The target was an Ig-like domain-containing protein.

Target sequence: AGIRLTRPSLPALCLSRALHAQHGVLPRPSIWAEPGPVIPWGQPVNIVCQGPAESATFRLEKKGTSSYKDEENPGQETQARFTIAKVDEDTAGLYHCRYHTYASWSEPSEDLKLEVTGEDR

Starting nanobody, numbered sequentially along the chain: QVQLVESGGGVVQPGRSLRLSCAASGSIGIILRVGWYRQAPGKQRELVASILILDDSTNYADSVKGRFTISRDNSKNTMYLQMNSLKPEDTAVYYCYARVLVESSDDGVVIEKYWGQGTQVTVSS

Folding the sequences together gives this model.
Amino acid sequence: AGIRLTRPSLPALCLSRALHAQHGVLPRPSIWAEPGPVIPWGQPVNIVCQGPAESATFRLEKKGTSSYKDEENPGQETQARFTIAKVDEDTAGLYHCRYHTYASWSEPSEDLKLEVTGEDR
Amino acid sequence: QVQLVESGGGVVQPGRSLRLSCAASGSIGIILRVGWYRQAPGKQRELVASILILDDSTNYADSVKGRFTISRDNSKNTMYLQMNSLKPEDTAVYYCYARVLVESSDDGVVIEKYWGQGTQVTVSS
Repeated sequence: AGIRLTRPSLPALCLSRALHAQHGVLPRPSIWAEPGPVIPWGQPVNIVCQGPAESATFRLEKKGTSSYKDEENPGQETQARFTIAKVDEDTAGLYHCRYHTYASWSEPSEDLKLEVTGEDR
Repeated sequence: QVQLVESGGGVVQPGRSLRLSCAASGSIGIILRVGWYRQAPGKQRELVASILILDDSTNYADSVKGRFTISRDNSKNTMYLQMNSLKPEDTAVYYCYARVLVESSDDGVVIEKYWGQGTQVTVSS
């Protein structure tokens, strides 16, 4: 029986230089709504932003304002869920998201159009 | 926590104009609707004007239509109330308000209403 000695692989420093070069322009995340983008008044919706596991923060934005909602990602999840417990007419509109890694923000996602039905109740 | 800061109140003669401003700041959430309420002494707080962020549609109290104009600057999260042809009955404390999607204690978001501290407008005859 032989004992096979293995050498350690190259240190992570070589890989970190390659990863740094790849972070110049961060591609856009995906965005969608659960159960879907058309929600009855008073019902819940999740707005989901999907990006790489390296995302430190996911940011939800709404067209028409520069305000935003951040979700920190210490657990290296690829998705952030922004749960709106009860939609109403004011929650309708165009949403997009971004993620932040290392030192930069991604391009914005495509727009998600959230629509609310039954608002005359 | 969203913070709303009003400015622009004061004492003016009837027929004059004032412009109120409201700036929103703080960590926290997505603004859905902004507006102004007012409260005269001994009266209930009443809506003056609002803007829905979705489409910039506006709503005005009948008592101010044609005299007051609400507007906003999206890049600054600031809204304005231009008050023309002021009358003594416009005397009130004017409150900025916003409806905002904010973080709840249960890791979701909820719609909350936030108020400024108010700015006094006095129209003395």

All structures and changes in binding described here were computed by a model, and none was measured in the lab.

## Gly29 to Ala

Gly29, in the binder's CDR1, made a backbone-to-backbone hydrogen bond with target Tyr68. Per the model, replacing it with Ala probably impaired recognition of the target, so the starting design remained the reference, the best design so far. The variant could not be placed reliably on the target. The loop may need a backbone shape that glycine adopts most easily.

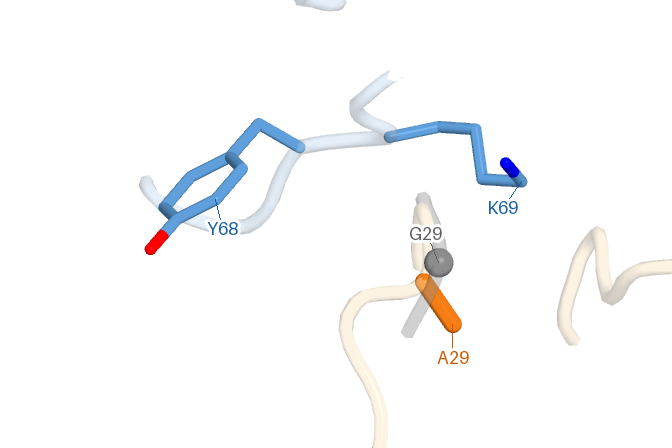
Gly29 to Ala, with the old residue in gray, the new side chain in orange and target Tyr68 and Lys69 in blue. Here and below, any dashes link polar atoms that lie close in one sampled model; the discussion ignores those that don't recur across predictions.

## Gly108 to Arg

Gly108, in CDR3, only grazed target Thr83. Relative to the reference, Arg here made the nanobody a better predicted binder, and the replacement was carried forward. Arg108 lay against Thr83, suggesting that its long side chain supplied surface that glycine lacked. Elsewhere, binder Ile30 lost contact with target Glu61, and binder Glu103 came near the like charge of target Glu71.

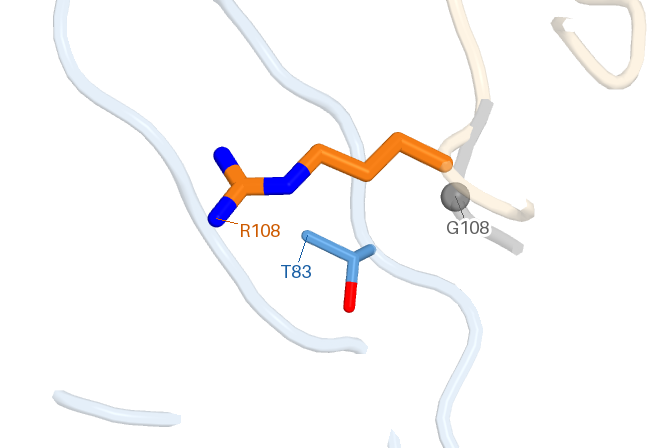
Gly108 to Arg, shown with target Thr83.

## Leu32 to Arg

Leu32, in CDR1, rested against target Lys62, Asp90 and Thr91. For the Arg variant, predicted affinity fell sharply, and Leu was kept. The model found no dependable binding arrangement. Although Asp90 offered an opposite charge, the site probably suits a compact nonpolar group better than a long, charged one.

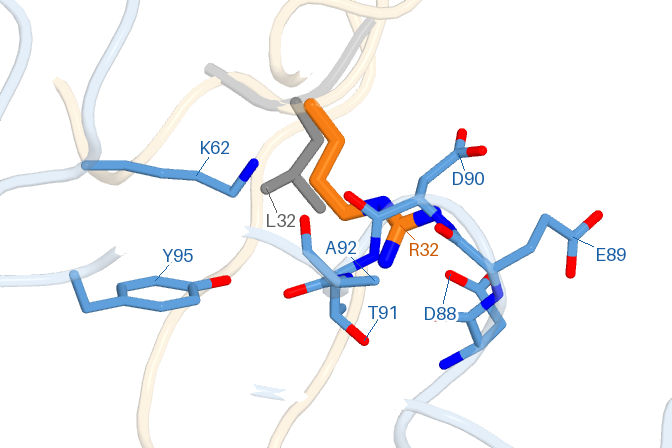
Leu32 to Arg, overlaid on the reference pose, with target residues including Lys62, Asp90 and Thr91.

## Ile30 to Arg

Ile30, also in CDR1, sat among target Leu60, Lys62, Tyr68 and Lys69. As a variant of the reference, Ile30 to Arg was predicted to be a much weaker binder and was dropped. Its placement was too uncertain to yield contacts. Arg would plausibly disrupt nonpolar packing while bringing positive charge close to the target's lysines.

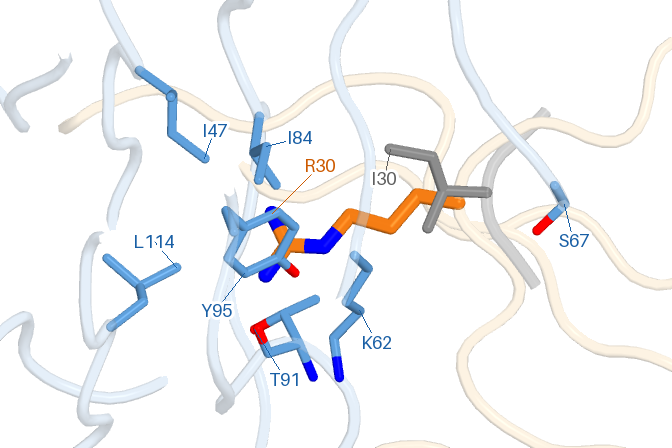
Ile30 to Arg, overlaid on the reference pose, with target residues including Lys62, Ile84 and Tyr95.

## Val109 to Leu

In the reference, Val109 of CDR3 formed backbone-to-backbone hydrogen bonds with target Thr83 and Ala85 and leaned on Thr83. Per the model, Leu here probably enhanced recognition greatly, and this variant, which retained Arg108, became the reference.

Leu109 preserved those interactions and reached target Lys69 and Ile84, while binder Arg108 gained contact with target Ala85. The extra carbon probably let the side chain fill the space over these strands more completely. Val had also touched Lys69 and Ile84 in the starting design, so closeness of fit may have mattered more than simply reaching them.

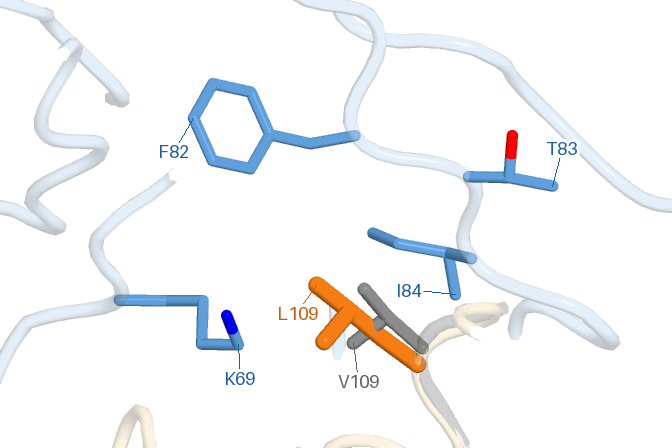
Val109 to Leu, shown with target Lys69, Phe82, Thr83 and Ile84.

## Val110 to Tyr

Val110, next along CDR3, had only marginal contact with target Ala85. Replacing it with Tyr made an equivalent binder in the prediction, so the reference stood. The ring settled against Ala85, but this probably peripheral contact seemed to add little.

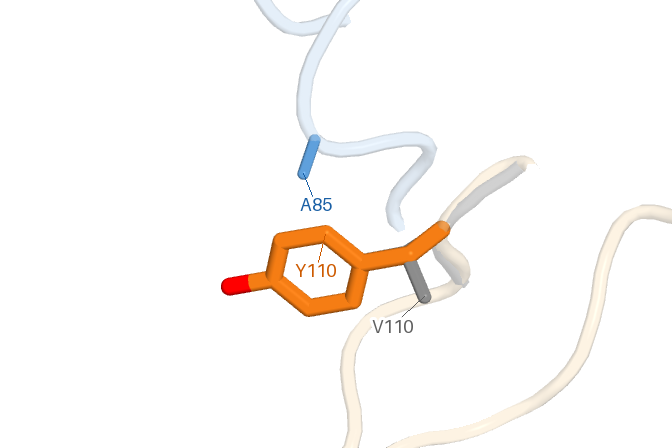
Val110 to Tyr, shown with target Ala85.

## Glu103 to Gln

Glu103, in CDR3, lay against target Lys69 and formed a salt bridge with it, but was also near target Glu71. For the Gln variant, predicted affinity stayed level, and Glu was retained. Gln103 still lay along Lys69, now with a hydrogen bond. Relief from repulsion by Glu71 may have offset the lost salt bridge, or neither interaction mattered much.

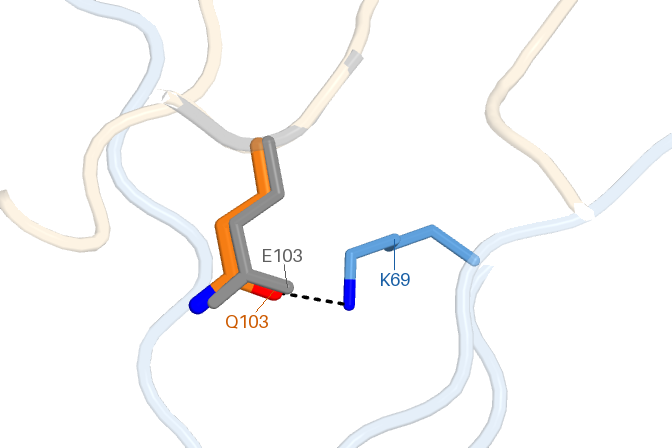
Glu103 to Gln, shown with target Lys69.

## Leu32 to Ile

Binder Leu32, in contact with target Lys62, Asp90 and Thr91, was replaced by its isomer Ile. The variant was a weaker binder in the model and was not kept. Ile32 still touched Lys62 and Asp90 but no longer Thr91. Ile branches closer to the backbone, so the site appeared to depend on shape as well as nonpolar character.

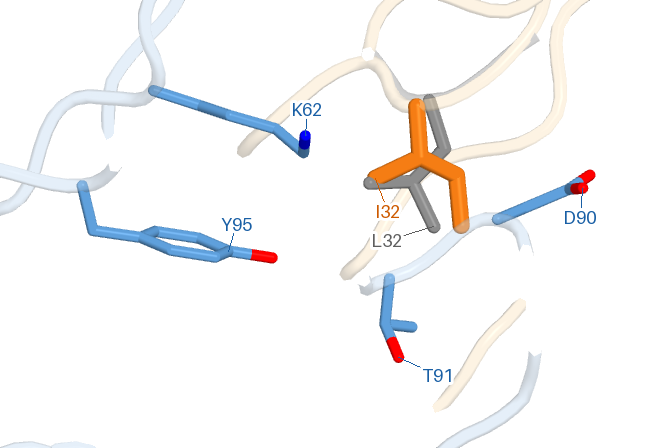
Leu32 to Ile, shown with target Lys62, Asp90, Thr91 and Tyr95.

## Leu109 to Met

Binder Leu109 covered target Lys69, Thr83 and Ile84, with backbone hydrogen bonds to Thr83 and Ala85. Per the model, Met here probably left recognition intact, and Leu stayed in the reference. Met109 kept all these interactions and added target Phe82, while binder framework residue Asn74 gained hydrogen bonding with target Ser66. The additions brought no evident benefit, suggesting that Leu already filled the site adequately.

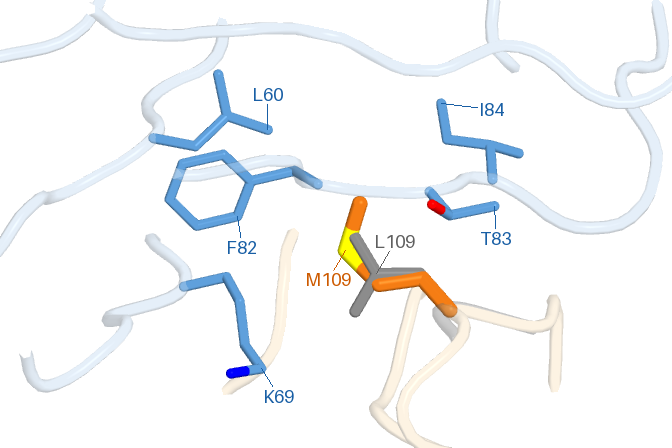
Leu109 to Met, shown with target Leu60, Lys69, Phe82, Thr83 and Ile84.

## Gly29 to Arg

In the current reference, binder Gly29 only brushed target Ser67 and Tyr68. Replacing it with Arg made the nanobody a far poorer predicted binder, so Gly remained. The Arg29 backbone formed a hydrogen bond with Ser67, but binder Ile31 lost its packing against that residue. As with Ala, a side chain here may have disturbed the shape of CDR1.

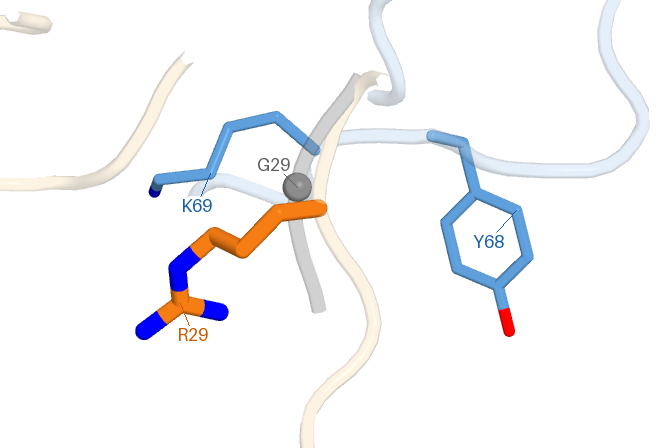
Gly29 to Arg, shown with target Tyr68 and Lys69.

## Gly29 to Val

The same glycine, lightly touching target Ser67 and Tyr68, was next replaced by Val. Computed affinity fell relative to the reference, which was unchanged. The Val29 backbone made hydrogen bonds to both Ser67 and Tyr68, so the contacts did not explain the loss. Together, Ala, Arg and Val pointed to a need for glycine's backbone freedom.

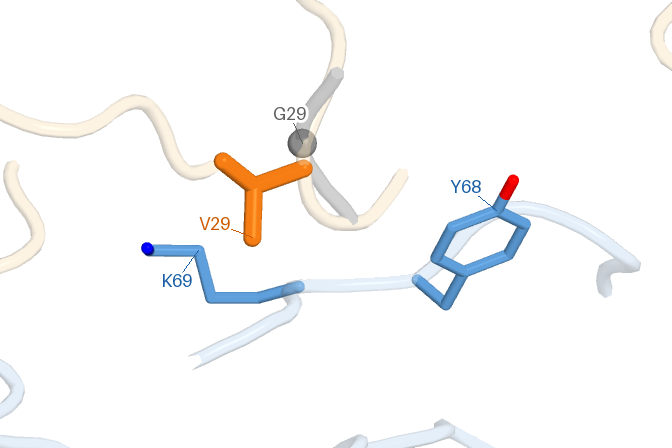
Gly29 to Val, shown with target Tyr68 and Lys69.

## Glu103 to Lys

This replacement reversed the charge of binder Glu103, which paired with target Lys69 and lay near target Glu71. The variant was predicted to be an equally effective binder and was not adopted. Lys103 formed a salt bridge with Glu71 while still touching Lys69, now a like charge, and binder Asp107 came near Glu71. With opposite target charges close together, either sign at position 103 probably met both attraction and repulsion, consistent with neutral Gln doing as well.

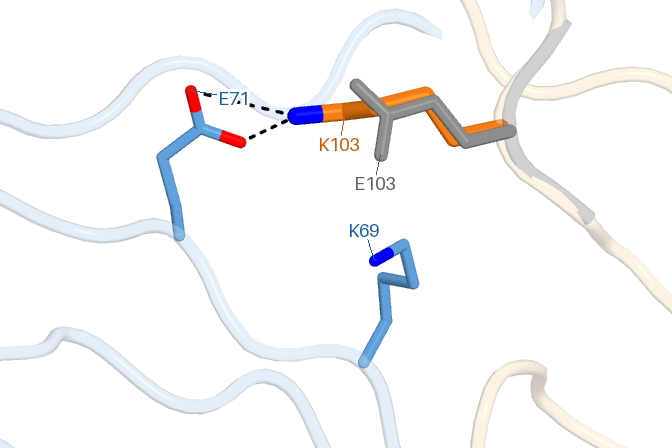
Glu103 to Lys, shown with target Lys69 and Glu71.

## Ile53 to Ser

Ile53, in CDR2, rested on the target loop at Gly64 and Thr65. Per the model, Ser here probably preserved recognition, and the reference kept Ile. Ser53 only skimmed target Lys63, Gly64 and Thr65, and binder Leu54 lost its packing against target Ala92. These CDR2 contacts apparently contributed little.

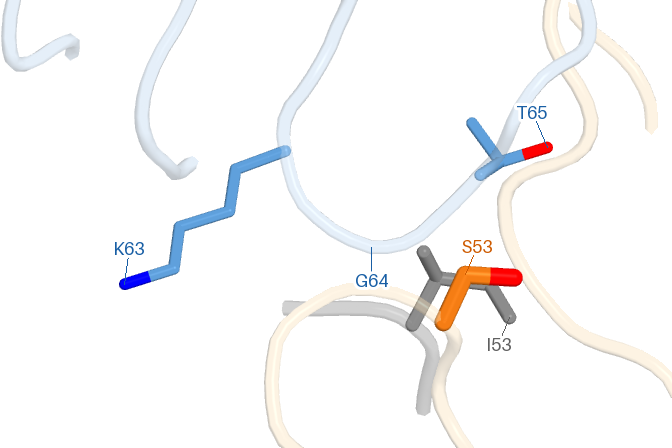
Ile53 to Ser, shown with target Lys63, Gly64 and Thr65.

## Leu54 to Ala

Leu54, in CDR2, lay against target Ala92. Relative to the reference, Ala here made a better predicted binder, and it joined Arg108 and Leu109 in the new reference. Ala54 had only glancing contact with target Lys62, Ala92 and Gly93, so no new interaction accounted for the gain. The smaller side chain may have eased crowding or let the loop settle more comfortably.

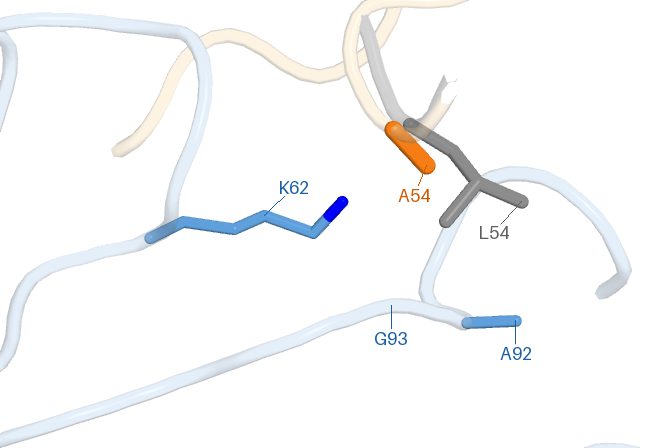
Leu54 to Ala, shown with target Lys62, Ala92 and Gly93.

## Leu109 to Tyr

Binder Leu109, seated on target Lys69, Thr83 and Ile84, was replaced by Tyr. As a variant of the reference, this was a weaker predicted binder, and Leu was retained. Tyr109 kept that packing and the backbone bonds to Thr83 and Ala85, touched target Phe82 and formed a hydrogen bond with target Glu71. The contacts alone did not explain the decline. A rigid ring may have strained a site that accommodated the more adaptable Leu and Met.

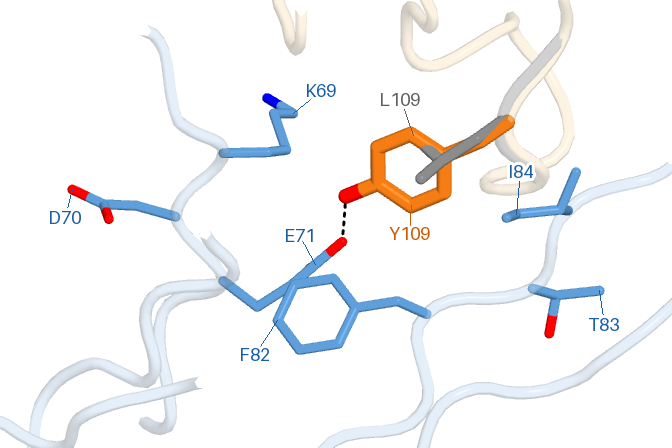
Leu109 to Tyr, shown with target residues including Lys69, Glu71, Phe82 and Ile84.

## Ile111 to Thr

Ile111, in CDR3, leaned on target Thr91. For the Thr variant, expected affinity stayed level, and the reference was unchanged. The smaller, more polar side chain scarcely reached Thr91, which suggested that this contact was dispensable.

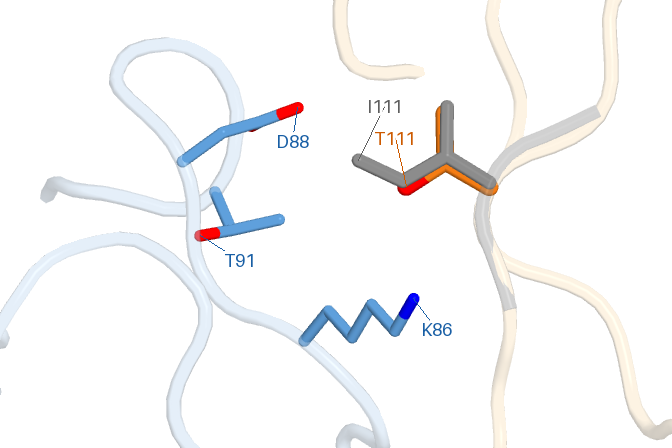
Ile111 to Thr, shown with target Lys86, Asp88 and Thr91.

## What the predictions favor

The best design combined Gly108 to Arg, Val109 to Leu and Leu54 to Ala. It was predicted to bind far better than the starting nanobody, with a confidently modelled interface.

Final sequence: QVQLVESGGGVVQPGRSLRLSCAASGSIGIILRVGWYRQAPGKQRELVASILIADDSTNYADSVKGRFTISRDNSKNTMYLQMNSLKPEDTAVYYCYARVLVESSDDRLVIEKYWGQGTQVTVSS

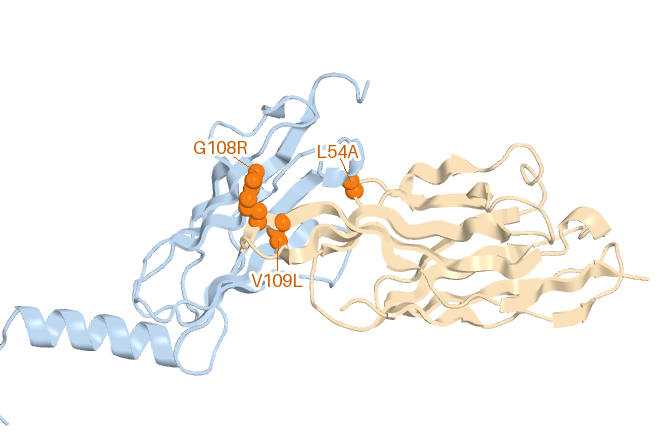
The whole final complex, with the target in pale blue, the binder in pale orange and side chains that differ from the start as orange spheres.

The predictions favor a binder anchored by closely fitted nonpolar side chains in CDR1 and CDR3. In CDR1, that means Ile30 against target Leu60, Lys62, Tyr68 and Lys69, Leu32 against target Lys62, Asp90 and Thr91, and glycine at 29. In CDR3, it means Leu or Met at 109, with its backbone bonded to target Thr83 and Ala85, and Arg rather than Gly at 108. In CDR2, small Ala is preferred to Leu at 54.

Binder positions 53, 103, 110 and 111 tolerated the replacements tried. The salt bridges from binder Arg33 to target Asp90, and from binder Arg99 to target Asp88 and Asp90, appeared in both the starting and final designs, but their importance was not tested. The predictions argue against adding a side chain at 29, placing Arg at 30 or 32, using Ile at 32, and putting either short Val or bulky Tyr at 109.